Side-chain swaps in an antibody Fv against O58714

The target is the protein with UniProt accession O58714. Its site spans helices and neighbouring strands, where charged side chains, mostly acidic, surround a few hydrophobic ones.

Target sequence: MRVDLNSDLGESFGRYKLGLDEEVMKYITSANVACGWHAGDPLVMRKTVRLAKENDVQVGAHPGYPDLMGFGRRYMKLTPEEARNYILYQVGALYAFAKAEGLELQHVKPHGALYNAMVKEEDLARAVIEGILDFDKDLILVTLSNSRVADIAEEMGLKVAHEVFADRAYNPDGTLVPRGRPGAVIEDKEEIAERVISMVKDGGIRAINGEWVDLKVDTICVHGDNPKAVEITSYIRKVLEEEGVKIVPMKEFI

Starting Fv: VH: EVQLLESGGGLVQPGGSLRLSCAASGFTFSDYAMSWVRQAPGKGLEWVSSISGRGGKTYYADSVKGRFTISRDNSKNTLYLQMNSLRAEDTAVYYCAKDLRYYPSGYFDYWGQGTTVTVSS VL: QAVLTQPASLSASPGASASLTCTLRSGINVGTYEIYWYQQKPGSPPQYLLRYKSDSDKQQGSGVPSRFSGSKDASANAGILLISGLQSEDEADYYCMIWHRYAWVFGGGTKLTVL

Predicted starting complex, target first:
């Protein structure tokens, strides 16, 4: 039994520092590196790719809406052509830094509002997938487990990794409960650990209303925003290893 | 073959304590939630308590909260029920049940033969 | 009012069908619940039979004959265990169970007699 652990990194910008990238890099197998549109800049991107190389962590692009002010968390209406080329541009930009460090890209994980919008909008999902395929058909798309996006990617010949969230409540239909609603975010590390073990071993979790949701688990999203998030990430890795789960990059099994 | 063997039942006075054990074999014990279900003489089934595979999550029926403690020792493949402040209405056969899932899910796919607890003056 | 109500007894002839009901109290909708069924013969522990939520979300217990099946009657707010082709060994107590308010709740049980 095996899973990937992924985290969003490279989210600093200019003089602003965001996250504890050096600390979380010790515990993950895949890094989602911000591409300079919602966060990150050329110096941050280069530094983050190098840090991943030094820690034997696979590098993927983390493209988002062009919304630095909103950290890519505000919905933006895009044409299919805009979405396709915004993805191609951002993936290519990160690839330049990966190539400069002698690395290839493993995956693409869309950021924030873009990630969520793809779950609801099939034309957007197809356009994003086309942008990835334009760049490299061997890249892996990371998207919500058992989503329609995952089905579309498979139909279009793009590899997909099914992503789960141990710290987020699920609706019965397999979507995430929106942030800000009561119970949407789980903060207790023991509760998070029990949830991640159930996701891996049972192939599912109980939704916020108590119904069972089936989940395919290729990768688990973990956080490095602050010292508590790093502690929780470390604990997730520890408990998965204690349960006999192999933690390996998604490219080894996708 | 899955086997569950309960032990530790007996006669006890009201206010007394007992510790039940359930020895498990034939499956990877830590992969599955476990439960205790009881049946009073001539009565129906009553769920008592459940515990997740590593023991991080427990649930109790209202009738036993504060008096009973479920636990497990995965190194010994053994489930426990510590019963304190026993009452006459706790008199029952106590069954150990294996869940199909790591998290308590209600799929009690295998049951032990039970151990009898009698609470009487 | 009890969360689950089952008739105390039911009789049926060999070869016939028996329909065992598990009625949820008002305020609880059977349509959103997984209904679990257990069989218990005298002197033996219970055995898992099946789980039913819908025709697309159900599970038969290992080794349980296909003549045992689950369904729901929405108008009666009830889960149903159907036993067709009744055999003498089907004489037993039958319990339904649901997850409700962070607890597993059993019905009171139905004693099935095969005459």
């Amino acid at each position: 039994m095996r899973v990937d652990l992924n985290s969003d990194l490279g989210e600093s910008f200019g003089r602003y520092k965001l996250g504890l990238d050096e600390e979380v890099m010790k515990y993950i197998t895949s890094a989602n590196v911000a591409c300079g549109w919602h966060a990150g800049d050329p110096l941050v991107m280069r530094k983050t790719v190098r840090l991943a190389k030094e820690n034997d962590v696979q590098v993927g692009a983390h493209p988002g809406y062009p919304d630095l002010m909103g950290f890519g968390r505000r919905y933006m209406k895009l044409t299919p052509e805009e979405a396709r080329n915004y993805i191609l541009y951002q993936v290519g930009a990160l690839y330049a830094f990966a190539k400069a460090e002698g690395l290839e890209l493993q995956h693409v994980k869309p950021h924030g509002a873009l990630y969520n919008a793809m779950v609801k909008e099939e034309d957007l999902a197809r356009a994003v997938i086309e942008g990835i395929l334009d760049f490299d058909k061997d890249l892996i798309l990371v998207t919500l487990s058992n989503s329609r996006v995952a089905d579309i990617a498979e139909e279009m010949g793009l590899k997909v990794a099914h992503e789960v969230f141990a710290d987020r409540a699920y609706n019965p239909d397999g979507t995430l409960v929106p942030r800000g609603r009561p119970g949407a975010v789980i903060e207790d590390k023991e509760e998070i650990a029990e949830r991640v073990i159930s996701m891996v071993k049972d192939g599912g979790i109980r939704a916020i209303n108590g119904e069972w949701v089936d989940l395919k688990v290729d990768t688990i999203c973990v956080h490095g925003d602050n010292p508590k998030a790093v502690e929780i990430t470390s604990y997730i890795r520890k408990v998965l290893e204690e349960e006999g789960v192999k933690i390996v990059p998604m490219k080894e099994f996708i | 073959e899955v086997q569950l063997l309960e032990s530790g039942g007996g006669l006890v006075q009201p206010g007394g304590s007992l510790r039940l054990s359930c020895a498990a074999s034939g499956f990877t014990f830590s992969d599955y939630a476990m439960s205790w279900v009881r049946q009073a003489p001539g009565k129906g089934l009553e769920w008592v308590s459940s515990i997740s595979g590593r023991g991080g999550k427990t649930y109790y029926a209202d009738s036993v909260k504060g008096r009973f403690t479920i636990s497990r020792d995965n190194s010994k493949n053994t489930l426990y029920l510590q019963m304190n402040s026993l009452r006459a209405e706790d008199t029952a056969v106590y069954y150990c049940a294996k869940d199909l899932r790591y998290y308590p899910s209600g799929y009690f796919d295998y049951w032990g033969q039970g151990t009898t607890v009698t609470v009487s003056s | 009012q009890a969360v689950l109500t089952q008739p105390a007894s039911l009789s049926a002839s060999p070869g016939a069908s028996a329909s065992l009901t598990c009625t949820l109290r008002s305020g609880i909708n059977v349509g959103t619940y997984e209904i679990y069924w257990y069989q218990q013969k005298p002197g033996s522990p219970p055995q898992y039979l099946l789980r039913y939520k819908s025709d697309s979300d159900k599970q038969q217990g290992s080794g349980v004959p296909s003549r045992f099946s689950g369904s729901k009657d929405a108008s009666a707010n009830a889960g149903i265990l159907l036993i067709s082709g009744l055999q003498s060994e089907d004489e037993a107590d039958y319990y339904c169970m649901i997850w409700h308010r962070y607890a597993w709740v059993f019905g009171g049980g139905t004693k099935l007699t095969v005459l």

Every structure and every effect on binding here comes from computation, not experiment. Binder residues carry H: for the heavy chain or L: for the light, and target residues have no prefix. Numbering runs sequentially along each chain and follows no antibody scheme.

In the starting model, CDR-H2 hydrogen-bonds to E194 through H:S52 and the backbone at H:G56, while H:R54 rests against I197 and V239. In CDR-H3, H:Y102 lies along E194, I197, S198 and K201, and both it and H:Y103 make backbone hydrogen bonds with D202. Salt bridges join H:D31 to K201 and L:K53 to E211.

If H:R54N is applied to the binder, predicted binding goes down sharply. The arginine reaches I197 and V239, whereas the asparagine mutant has no reliable bound arrangement. A short polar side chain probably cannot cover that hydrophobic patch as arginine's long aliphatic stem does.

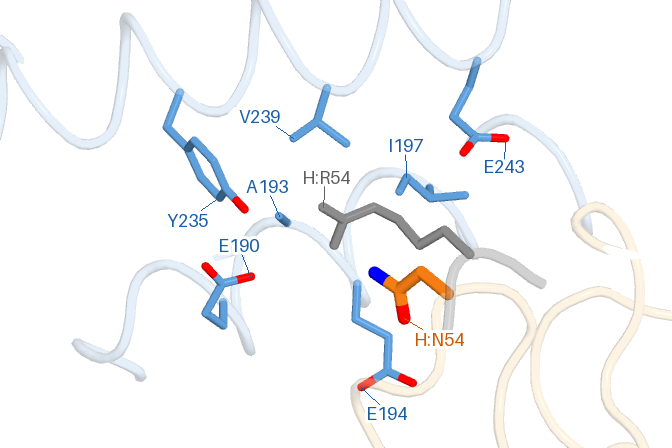
H:R54N is shown near I197, V239 and E243, with the old side chain gray, the new one orange and target residues blue. Dashes in these pictures mark polar contacts in a single prediction; the text counts only contacts that most of the models share.

For H:Y107A/L:R101S, the computed binding result is a gain over the starting design. Neither position, in CDR-H3 and CDR-L3 respectively, holds a lasting target contact before or after. The contacts do not explain the gain, and neither swap can be credited alone. Both carry forward.

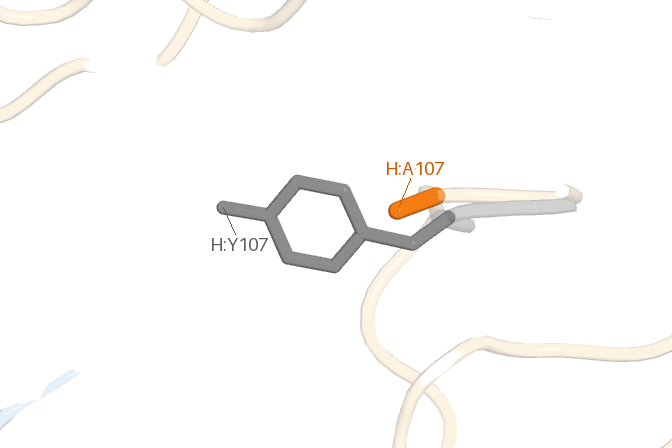
H:Y107A is shown, with no target residue close enough to draw.

In silico, the affinity of H:R101N/H:Y103D declines steeply relative to the best design so far. Beforehand, H:R101 leans on D202 and W212, and H:Y103 lies against S198 and R206 while making its backbone bond with D202. The mutant cannot be placed with confidence. Both swaps remove bulk, and the aspartate puts negative charge near D202, so lost packing and repulsion are both plausible causes.

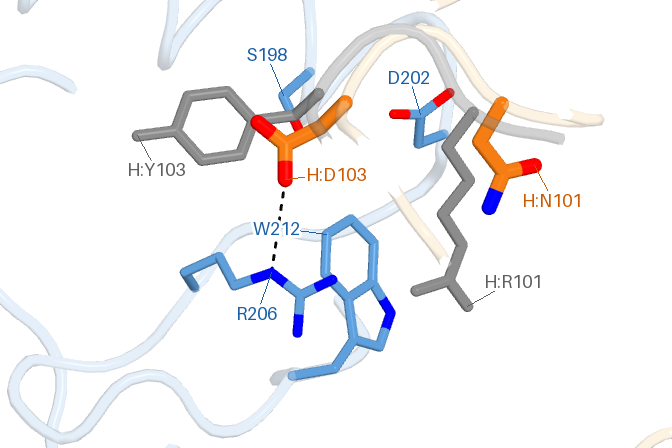
H:R101N/H:Y103D is shown with S198, D202, R206 and W212.

If H:G55S/H:A107Y is applied, modelled binding falls a long way. H:G55 only grazes E194, H:A107 has no regular partner, and the mutant finds no convincing pose. Since the starting design docks with tyrosine at H:107, suspicion falls on the serine. Glycine may permit a CDR-H2 turn that a side chain strains, though this swap is not tested alone.

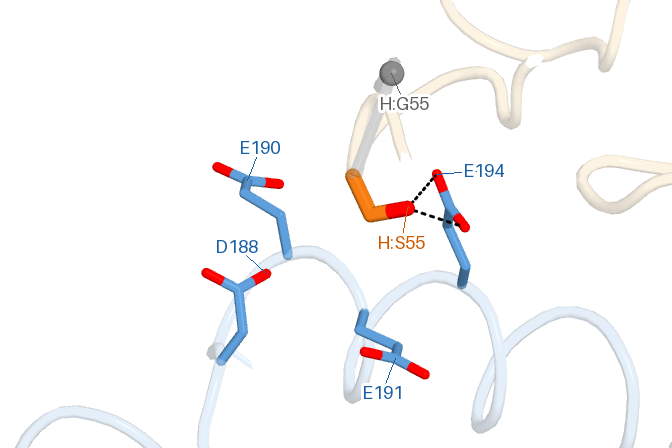
H:G55S is shown near E190, E191 and E194, with the old binder laid onto the new pose.

Binding is next computed for H:R101F/H:S105Q, and the result is parity with the best design so far. Phenylalanine keeps the arginine's contact with D202 but loses W212. Glutamine trades the serine's backbone hydrogen bond with R206 for packing against W212. Elsewhere, H:Y103 also reaches W212, H:R54 hydrogen-bonds to Y235, and L:W99 bonds to the backbone of G210. Gains and losses seem to cancel, and neither swap is kept.

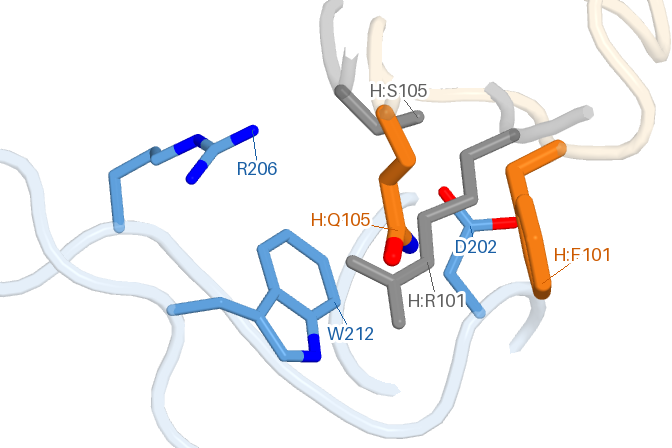
H:R101F/H:S105Q is shown with D202, R206 and W212.

In silico, the affinity of H:S105T/H:A107Y improves over the best design so far. H:105 gives up its backbone bond with R206 and settles against W212, where threonine's extra methyl group may suit the indole ring. The restored H:Y107 makes no persistent contact but could support the loop, so the credit stays with the pair. Both carry forward.

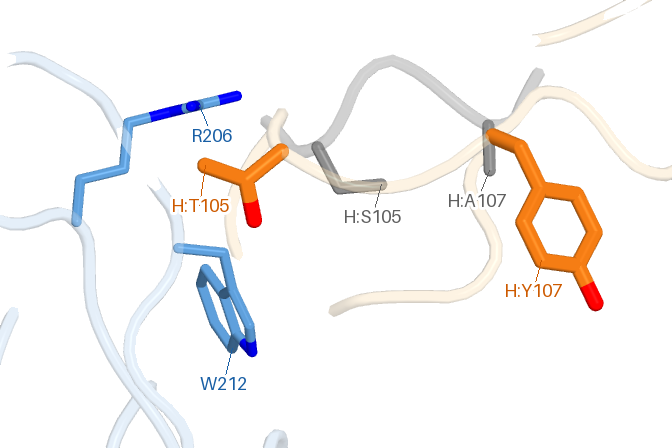
H:S105T/H:A107Y is shown with R206 and W212.

If H:P104N/H:T105V is applied, binding is expected to drop heavily. The proline only brushes R206 and the threonine sits against W212, while the mutant yields no trustworthy complex. Proline restricts the backbone, so its loss may loosen the loop that presents H:Y102 and H:Y103. Valine's lack of a hydroxyl could also contribute.

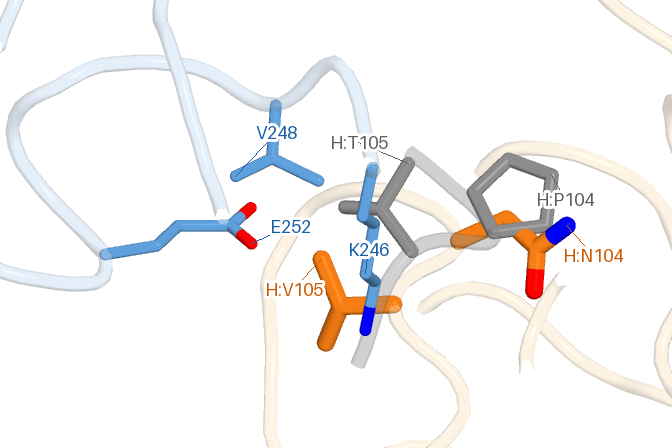
H:P104N/H:T105V is shown near K246, V248 and E252, with the old binder laid onto the new pose.

For H:S35H/H:T105S, predicted binding shows a slight gain over the best design so far. Back as serine, H:105 leaves W212 and just skims R206. H:35, in CDR-H1, has no stable target contact as either serine or histidine. Any effect of the histidine is presumably indirect, perhaps through packing beneath the loops. Both swaps carry forward.

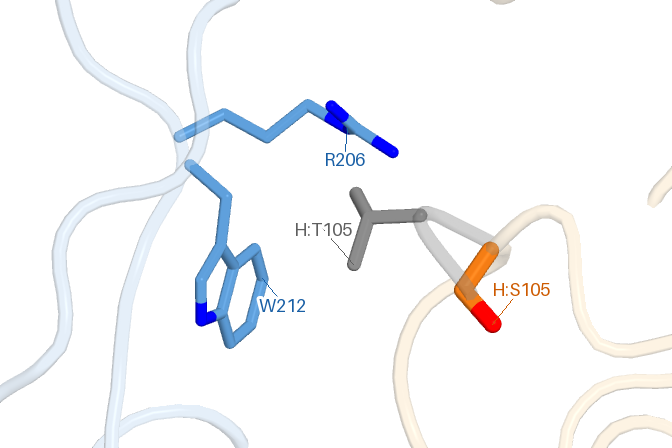
H:T105S is shown with R206 and W212.

In silico, the affinity of H:S105T/L:K53R declines relative to the best design so far. L:R53 keeps the lysine's salt bridge to E211 and adds packing there, while threonine this time only grazes R206 and W212. Across the interface, H:R54 leaves E242 and E243 and pairs with E190 and E194. That rearrangement may cost more than the local contacts add, although which swap drives it is unclear.

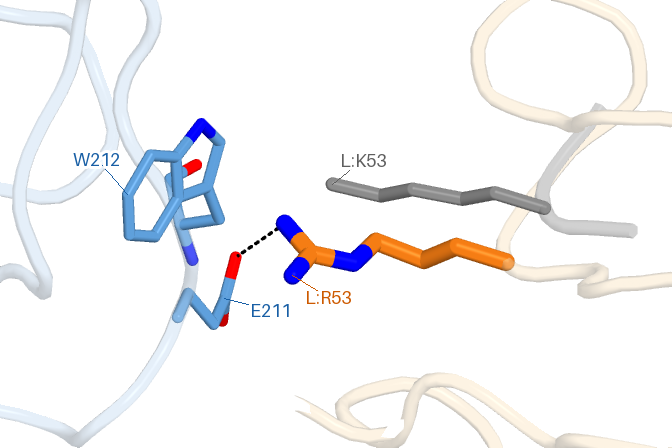
L:K53R is shown with E211 and W212.

If L:Y102E is applied, predicted binding goes up. Neither tyrosine nor glutamate at this CDR-L3 position engages the target consistently, so the gain belongs to this swap but has no explanation in the contacts. Altered loop shape or longer-range electrostatics could be responsible. The glutamate carries forward.

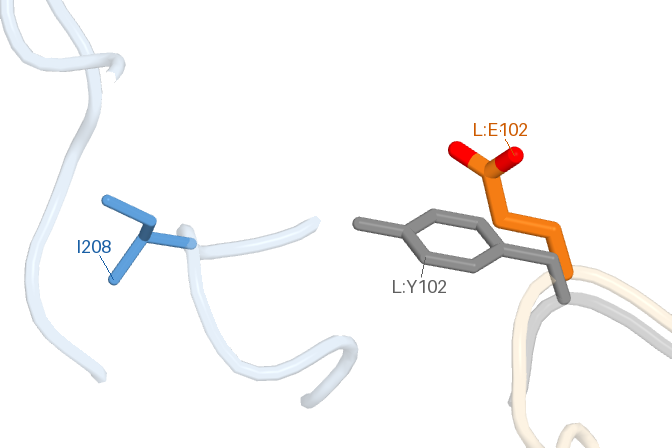
L:Y102E is shown with I208.

Binding is modelled for H:S50A/L:S101D/L:E102S, and the result is a loss relative to the best design so far. None of these positions holds on to the target before or after. L:W99 picks up G210 and L:W104 picks up R206, yet the mutant fares worse. Removing the glutamate may contribute, but the contacts leave the cause open.

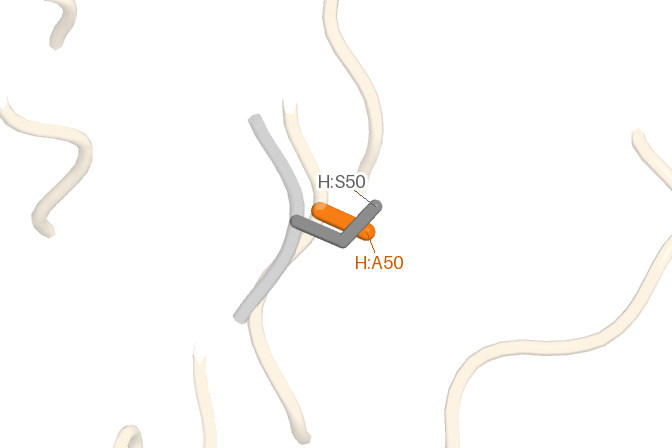
H:S50A is shown, with no target residue within drawing range.

In silico, the affinity of L:S101D/L:E102N/L:A103S is on par with the best design so far. The swapped residues remain without regular target partners. Elsewhere, L:E34 gains a salt bridge to R206 and a hydrogen bond to the W212 backbone, and L:K53 packs against E211. These may offset the removal of L:E102, which is evidently replaceable in this combination. The swaps are not kept.

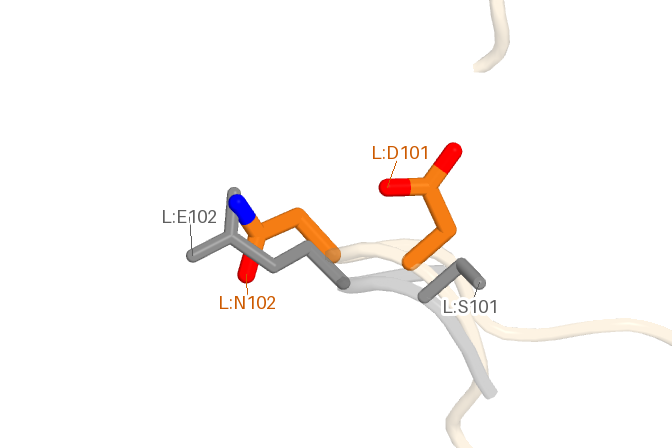
L:S101D/L:E102N is shown, with no target residue near enough to appear.

If H:R54Y/L:T32H is applied, computed binding goes far down. In the best design so far, H:R54 lies across I197, V239 and E243 and forms salt bridges with E242 and E243. Tyrosine touches and hydrogen-bonds to E243, but loses the hydrophobic patch and the charge pairing. H:K57 also leaves E194, and new contacts with R206 and G210 do not compensate. L:32 only skims E211 either way, so losing the arginine is the likelier cause.

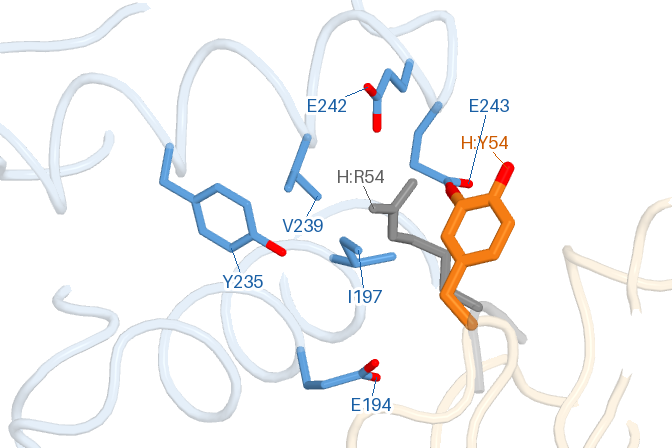
H:R54Y is shown with I197, V239, E242 and E243.

For L:H100P/L:S101D/L:E102S, the predicted binding result is a loss relative to the best design so far. Neither the old nor the new residues keep contact with the target. L:E34 pairs with R206 and L:W99 meets G210, but H:R101 comes close to the like-charged R206 and H:K57 loses E194. A reshaped CDR-L3 may be shifting how the heavy chain sits.

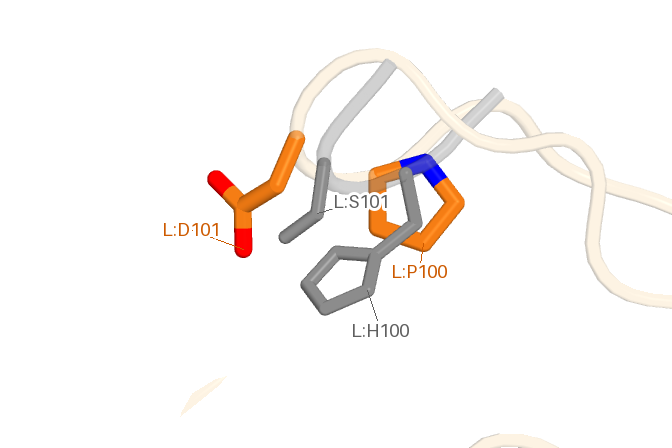
L:H100P/L:S101D is shown, with no target residue close enough to include.

The overall best is the design that emerges from the L:Y102E swap. Since H:105 and H:107 have returned to their original residues, it differs from the start by H:S35H/L:R101S/L:Y102E. Its predicted binding is far better than the start's, and its interface is modelled with confidence.

Final Fv: VH: EVQLLESGGGLVQPGGSLRLSCAASGFTFSDYAMHWVRQAPGKGLEWVSSISGRGGKTYYADSVKGRFTISRDNSKNTLYLQMNSLRAEDTAVYYCAKDLRYYPSGYFDYWGQGTTVTVSS VL: QAVLTQPASLSASPGASASLTCTLRSGINVGTYEIYWYQQKPGSPPQYLLRYKSDSDKQQGSGVPSRFSGSKDASANAGILLISGLQSEDEADYYCMIWHSEAWVFGGGTKLTVL

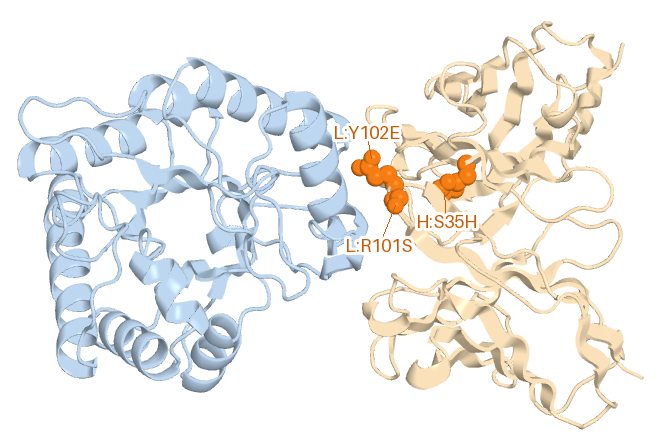
The final complex is shown with the target pale blue, the binder pale orange and the side chains of H:S35H/L:R101S/L:Y102E as orange spheres.

The predictions favor an interface carried mainly by CDR-H2 and CDR-H3. At H:54 they favor a long, positive side chain that covers I197 and V239 and reaches E242 and E243. H:S52, H:G56 and H:K57 gather around E194. Tyrosines at H:102 and H:103 lie along the helix with backbone bonds to D202, and H:101 appears to suit a large side chain. At the edges, acidic H:D31 pairs with K201, basic L:K53 pairs with E211, and aromatic L:W99 rests on R206. Both serine and threonine appear at H:105 in improved designs.

The models argue against asparagine at H:54. Less certainly, because these swaps come in pairs, they also disfavor tyrosine there, replacing H:G55 or H:P104, and shrinking H:R101 and H:Y103 to short polar or acidic residues. Extra contacts around R206 and G210 do not by themselves signal better predicted binding. The retained swaps all lie outside direct, sustained contact, so the predictions favor preserving the contact residues and tuning the positions around them, especially in CDR-L3.